Minibinder mutations against a histidine kinase

The target is a histidine kinase from Gammaproteobacteria.

Target sequence: MSVGEICNQEVVVIDRKASVYEAARMMRNHHVGSLVVVDQSSTTPMKPVGIVTDRDLVVEIMAKEVPEEVLTTGDLIAPELLTARESDGIWETIMRMRAMGVRRLPVVNTGGNLSGMLTMDDLLKFLADEFSDIVRLIRREQIRERDLRPPA

Starting binder: QRFRELYPAELEGLSSAEVIERILAYFDRRYGQSSRLSRLMRQFASQMRGLDPDDIFTLFARFEPRFEALQELERQ

Every structure and every effect on binding described here is a computational prediction, not a measurement.

Mutant 1. S46P leaves predicted binding unchanged from the starting design, which remains the baseline. Ser46, in binder helix 2, makes no stable contact, and proline only grazes target Arg139. Binder Gln47 loses its packing on target Phe131 and Ser132, and binder Arg49 its backbone hydrogen bond to Arg139, while binder Leu51 picks up target Val135.

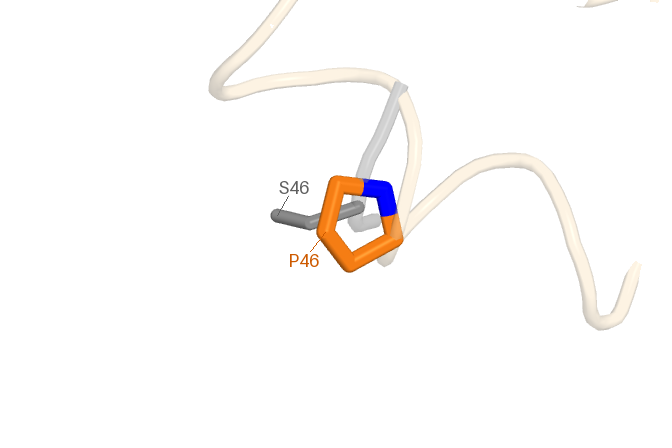
S46P, with the old side chain in gray and the new one in orange; target residues, blue in close-ups, are too distant to be drawn here. Throughout, dashed lines are the polar contacts of just the one model drawn; a bond that most other predictions lack is treated as absent in the text.

Mutant 2. E72Q ranks level with the baseline and is not kept. In binder helix 3, Glu72 forms a salt bridge with target Arg98. Glutamine hydrogen-bonds to the same arginine and lies against it, which suggests that a neutral polar partner serves about as well as a charged one.

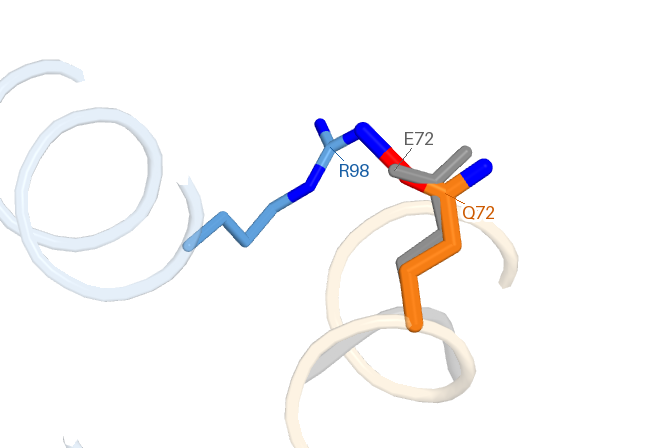
E72Q beside target Arg98.

Mutant 3. With L59Y, computed binding goes down sharply. Leu59 in binder helix 3 rests on target Phe131 and Ile134. Tyrosine keeps both, reaches target Val135 and Ile138, and hydrogen-bonds to the Phe131 backbone. However, binder Gln47 loses Phe131 and binder Arg62 loses Ile134, so the larger ring may be displacing its neighbors from this hydrophobic patch. Leu59 stays.

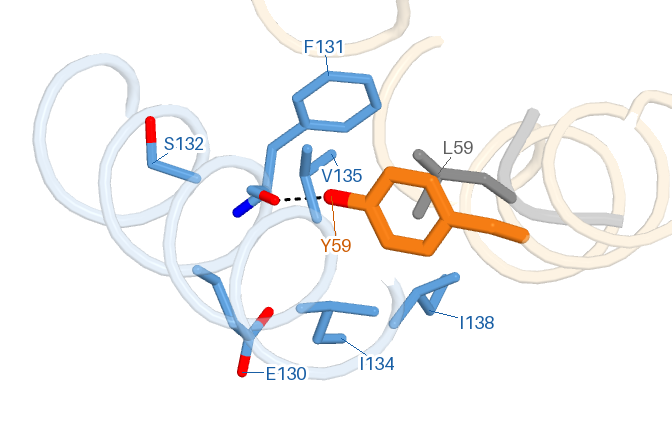
L59Y with target Phe131, Ile134, Val135 and Ile138.

Mutant 4. R49E makes no appreciable difference in silico and is dropped. This binder loop residue hydrogen-bonds to target Arg139 through its backbone, both before and after. A main-chain contact can survive a change of side chain, which probably explains why even charge reversal is tolerated.

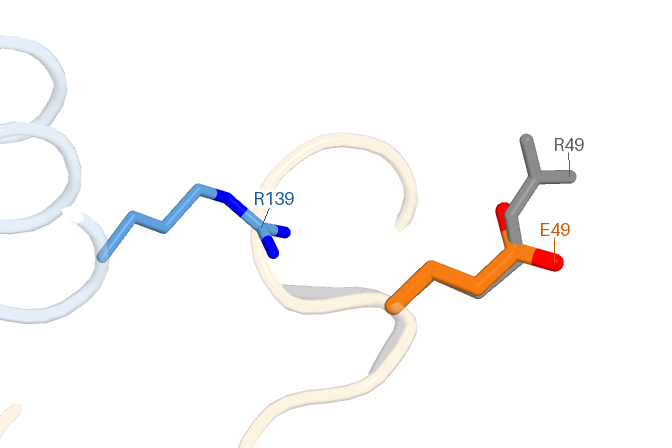
R49E next to target Arg139.

Mutant 5. Predicted binding is unchanged by Q43R, and the baseline stands. Neither glutamine nor arginine at this position in binder helix 2 engages the target consistently. Binder Arg36 slips off target Met120 and binder Leu40 off target Ala128, at no evident cost.

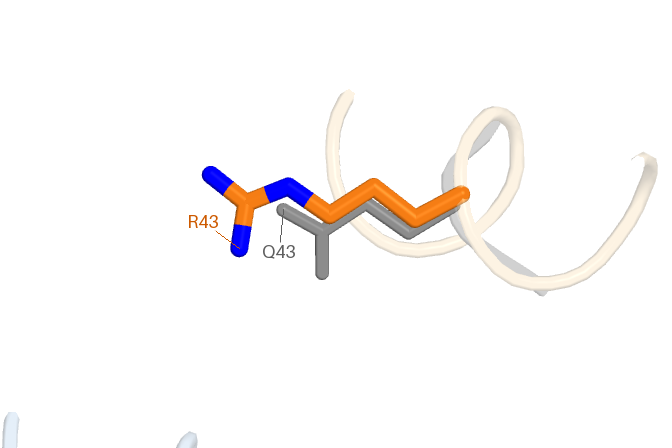
Q43R, with no target residue near enough to draw.

Mutant 6. F63L+A69S underperforms heavily in silico and is discarded. In binder helix 3, Phe63 spans target Leu127, Glu130, Phe131 and Ile134, whereas leucine reaches only Phe131. Further along the helix, Ser69 replaces alanine's nonpolar contact with target Arg98 by a hydrogen bond. Losing the broad aromatic face is a plausible cause, but the effects of the two mutations cannot be separated.

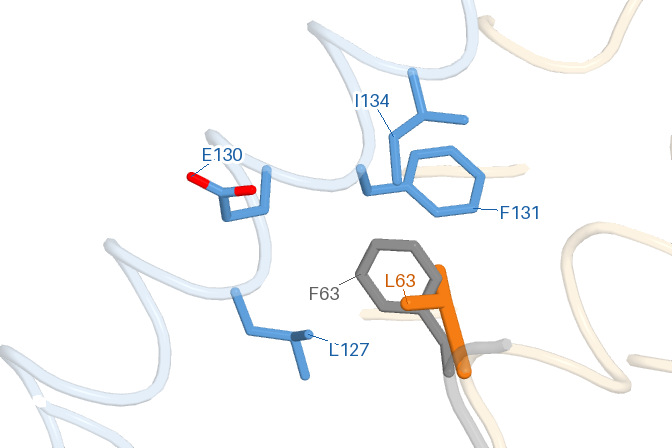
F63L among target Leu127, Glu130, Phe131 and Ile134.

Mutant 7. P65V ranks worse than the baseline, so proline is retained. Pro65 in binder helix 3 only brushes target Trp91, while valine makes fuller contact. Binder Leu70 also gains target Leu127, and binder Leu40 loses target Ala128. These contacts do not clearly explain the decline; proline may help set the local shape of the helix.

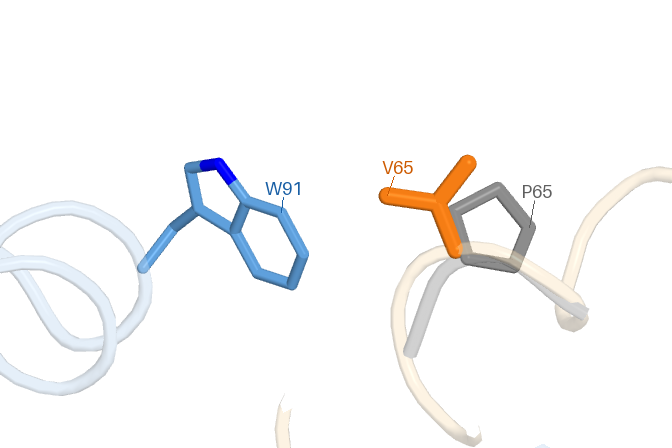
P65V beside target Trp91.

Mutant 8. Computed binding holds steady with D52N+F63H, and neither mutation is adopted. Binder His63 has only glancing contact with target Glu130 and Ile134, much less than phenylalanine had. In the binder loop, Asn52 settles against target Gln142, which aspartate hardly reached, and both it and binder Gly50 form backbone hydrogen bonds to that residue. The loop gains may offset a loss at position 63, or histidine's flat ring may be an adequate substitute.

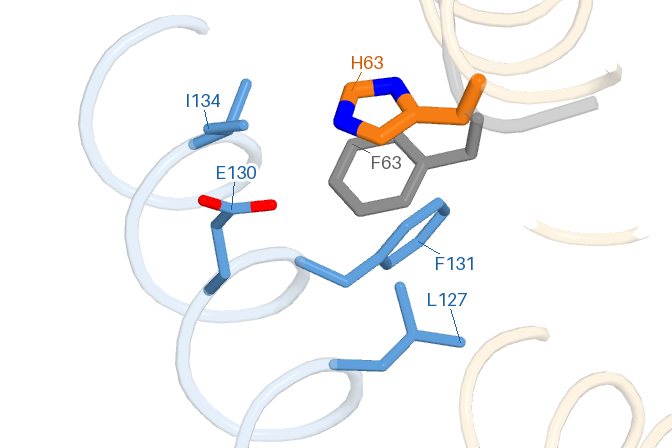
F63H with target Leu127, Glu130, Phe131 and Ile134.

Mutant 9. L73I improves predicted binding and becomes the baseline. Near the end of binder helix 3, Leu73 sits among target Met97, Arg98, Arg103 and Met120. Isoleucine keeps these and adds target Ile94, while binder Glu72 now also lies against Arg98. The two side chains are the same size, so the gain probably comes from shape: branching closer to the backbone seems to suit this pocket of methionines and arginine stems.

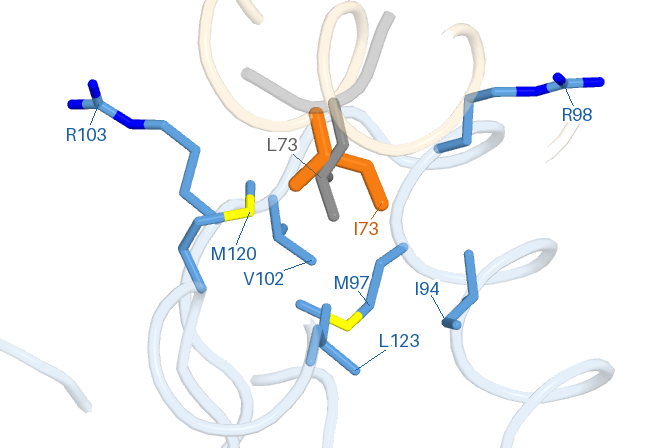
L73I surrounded by target Ile94, Met97, Arg98, Arg103 and Met120.

Mutant 10. Against the new baseline, F63L+I73V ranks worse and is not kept. Binder Leu63 again holds only target Phe131. Binder Val73, one carbon smaller than isoleucine, gives up target Ile94 and Arg103. Both mutations remove nonpolar surface from the interface, and either or both could be responsible.

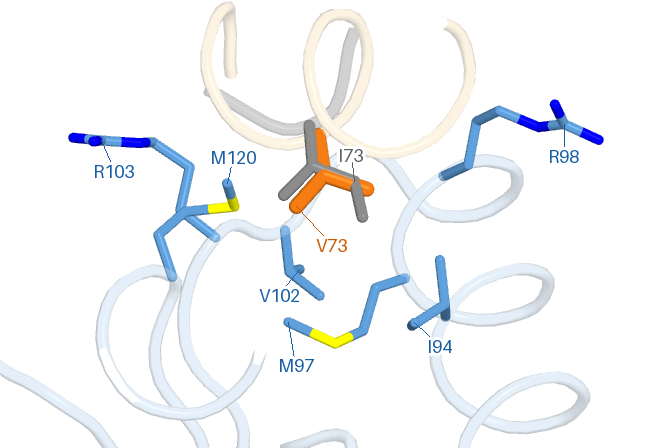
I73V with target Ile94, Met97, Arg98, Arg103 and Met120.

Mutant 11. R66K+A69I outperforms the baseline in silico, and both mutations are carried forward with L73I. In binder helix 3, Lys66 preserves arginine's salt bridge to target Glu130 and its contacts with target Trp91 and Leu127. Binder Ala69 only skims the surface in the preceding baseline, whereas isoleucine rests firmly on target Met95 and Arg98. Filling that gap is an attractive explanation, although neither mutation is tested alone.

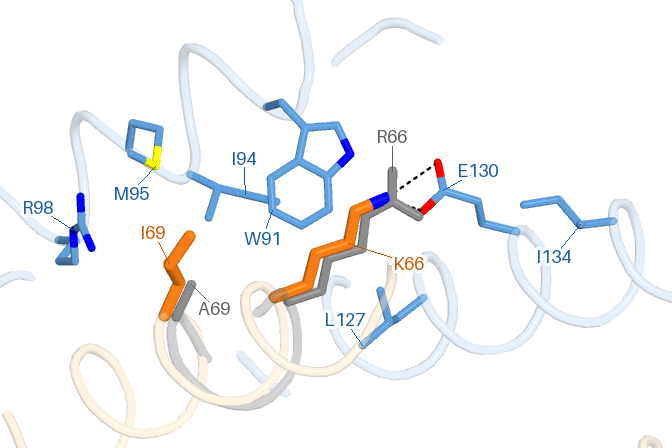
R66K+A69I with target Trp91, Met95, Arg98, Leu127 and Glu130.

Mutant 12. Predicted binding is greatly reduced by Q47L+D55L, and the baseline stands. In binder helix 2, Leu47 keeps the backbone hydrogen bond to target Arg139 but loses glutamine's hydrogen bond to target Ser132 and its contact with target Phe131. In helix 3, Leu55 scarcely reaches target Ile138, on which aspartate rested. Binder Leu40 and Phe44 also come away from target Leu127, though binder Leu70 gains it. Both sites become more hydrophobic yet make less contact, and their shares of the decline are unknown.

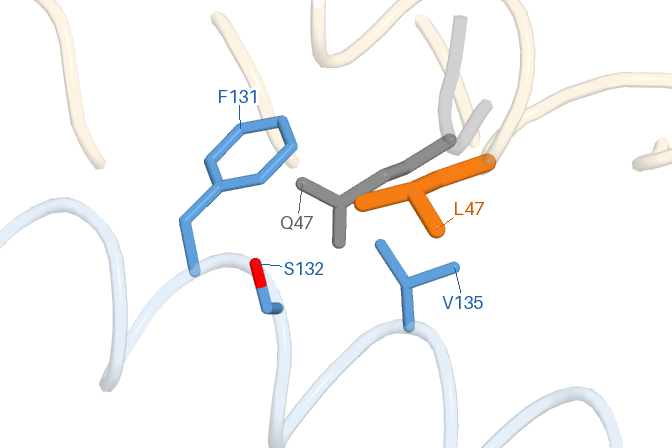
Q47L near target Phe131, Ser132 and Val135.

Mutant 13. Q47M+I69V performs on a par with the baseline in silico and is not adopted. Binder Met47 lacks the hydrogen bond to target Ser132 but still lies against both that residue and target Phe131. Binder Val69 covers target Met95 and Arg98, as isoleucine does. The Ser132 hydrogen bond therefore looks dispensable, and a long, flexible side chain at position 47 may matter more.

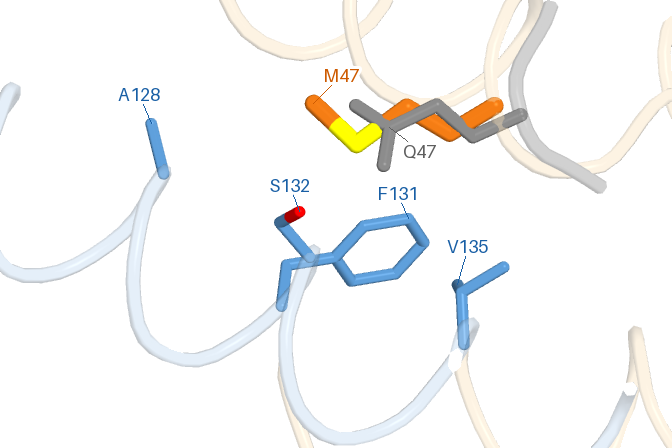
Q47M near target Ala128, Phe131, Ser132 and Val135.

Mutant 14. I73Y sends computed binding steeply down, so Ile73 stays. The binder's tyrosine hydrogen-bonds to the backbone of target Val102 and Arg103 and touches target Met120, but loses target Ile94. Binder Ile69 also parts from target Arg98, and binder Gln76 from target Gly101. The ring is probably too long for the pocket and shifts the end of helix 3, a cost that new hydrogen bonds do not repay.

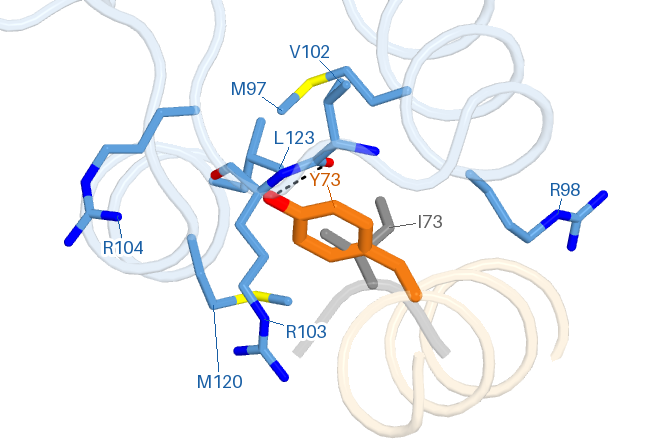
I73Y among target Met97, Arg98, Val102, Arg103 and Met120.

Mutant 15. F44L ranks alongside the baseline and does not replace it. Phe44 in binder helix 2 covers target Leu127, Ala128 and Phe131, and leucine retains Ala128 and Phe131. Binder Leu40 shifts to target Leu124, binder Gln47 leaves Phe131, and binder Leu51 gains target Val135 and Ile138. A smaller hydrophobic residue appears sufficient at position 44.

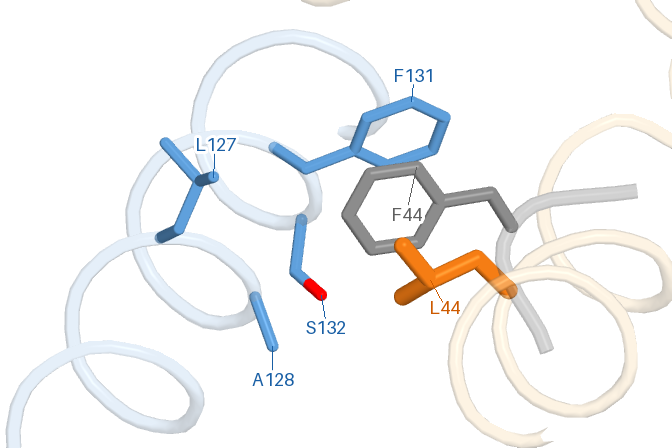
F44L facing target Leu127, Ala128, Phe131 and Ser132.

Mutant 16. With L70I, predicted binding is reduced, and leucine is retained. Leu70 in binder helix 3 contacts target Met120 and Leu123, but isoleucine reaches only Leu123. On the neighboring helix, binder Leu40 and Phe44 lose target Leu127. The swap that helps at position 73 thus hurts here, perhaps because this site needs leucine's branch farther from the backbone.

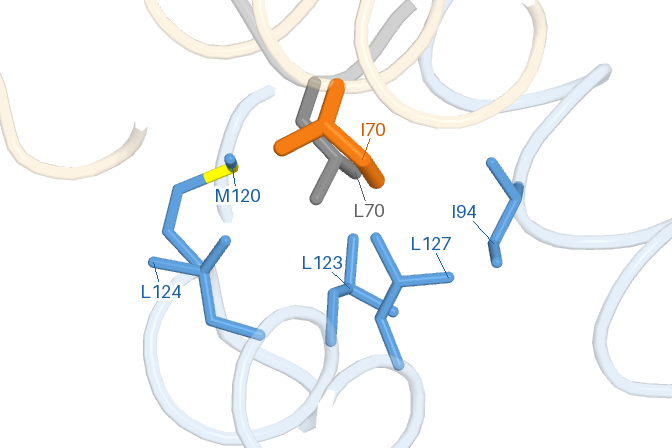
L70I with target Ile94, Met120, Leu123, Leu124 and Leu127.

Mutant 17. F44K+K66P ranks much worse and is discarded. Binder Lys44 hydrogen-bonds to target Ser132 but loses target Leu127, and brings a charge to a largely nonpolar patch. Binder Pro66 still touches target Trp91 and Leu127 but cannot form the salt bridge to target Glu130. A proline directly after Pro65 may also distort helix 3. Either mutation could account for the result.

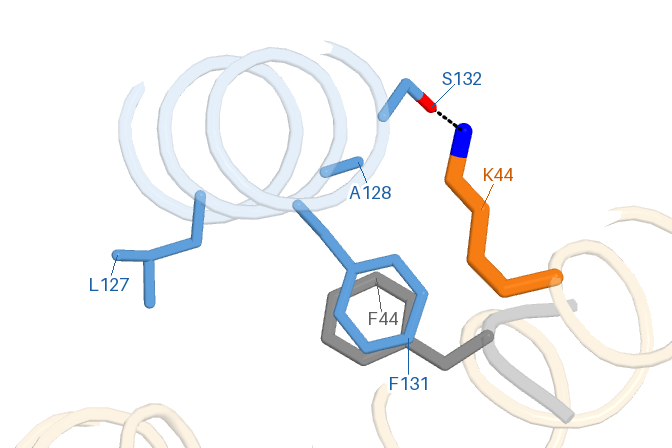
F44K facing target Leu127, Ala128, Phe131 and Ser132.

Mutant 18. F63Y leaves computed binding essentially where it is, and Phe63 stays. The binder's tyrosine retains the ring contacts with target Leu127, Glu130, Phe131 and Ile134, and adds hydrogen bonds to Glu130 and the Phe131 backbone. These may only just repay the cost of removing water from the hydroxyl. Taken with the histidine and leucine mutants, this hints at a preference for a flat ring.

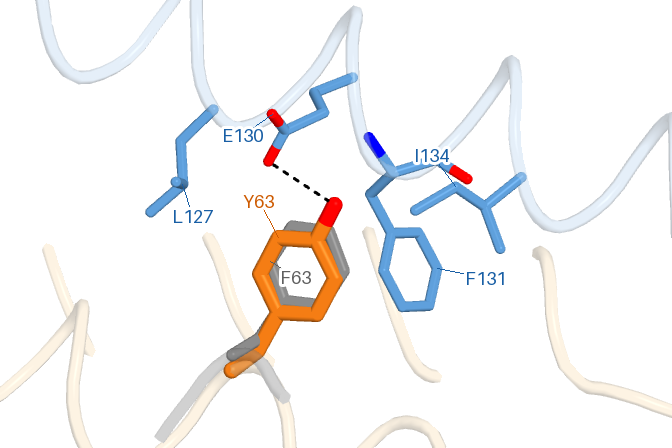
F63Y among target Leu127, Glu130, Phe131 and Ile134.

Mutant 19. F44R underperforms by a wide margin in silico and is not kept. Binder Arg44 hydrogen-bonds to target Ser132 and the backbone of target Ala128 but loses target Leu127, while binder Gln47 no longer lies against target Phe131 or Ser132. Leucine at position 44 also loses Leu127, without penalty, so the likelier cause is partial burial of a charge. That reading also fits the mutant containing F44K.

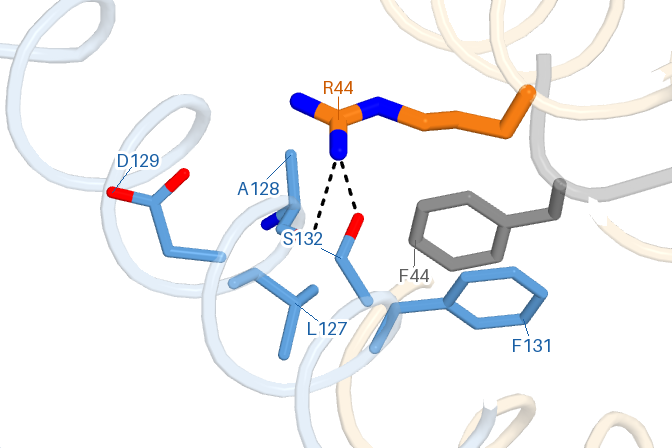
F44R with target Leu127, Ala128, Asp129, Phe131 and Ser132.

The best design overall is mutant 11, which carries R66K+A69I+L73I. It ranks better than the starting design, and its interface is predicted with confidence.

Final binder: QRFRELYPAELEGLSSAEVIERILAYFDRRYGQSSRLSRLMRQFASQMRGLDPDDIFTLFARFEPKFEILQEIERQ

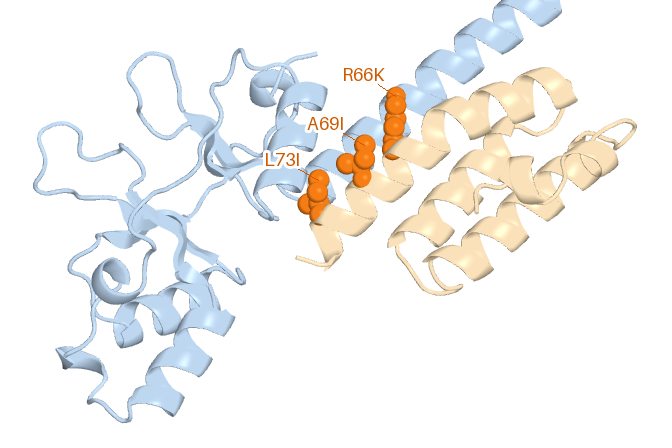
The final complex, with the target in pale blue, the binder in pale orange and the side chains changed by R66K+A69I+L73I as orange spheres.

The predictions favor a binder whose helices 2 and 3 lay closely fitted nonpolar side chains along target Met120, Leu123, Leu127, Phe131 and Ile134. On the binder, that means phenylalanine or leucine at 44, leucine at 59 and 70, and an aromatic ring at 63, with phenylalanine and tyrosine about equal. The computed gains come from the later part of helix 3, facing target Ile94, Met95, Met97 and Arg98. There, isoleucine is preferred at binder position 73, and isoleucine or probably valine suits 69, in the company of Lys66.

Around this core, the favored design keeps salt bridges from binder Arg36, Lys66 and Glu72 to target Asp121, Glu130 and Arg98, respectively, although glutamine also serves at 72. Binder position 47 accepts glutamine or methionine, and positions 43, 46 and 49 tolerate the mutations tried.

The predictions disfavor a positive charge at binder position 44, tyrosine at 59 or 73, isoleucine at 70 and valine in place of Pro65. They also disfavor Q47L+D55L and the pairs containing F63L or K66P, though those mutations are not isolated. Extra hydrogen bonds do not in themselves raise computed binding; this target appears to reward side chains that match its nonpolar surface in size and shape without dislodging their neighbors.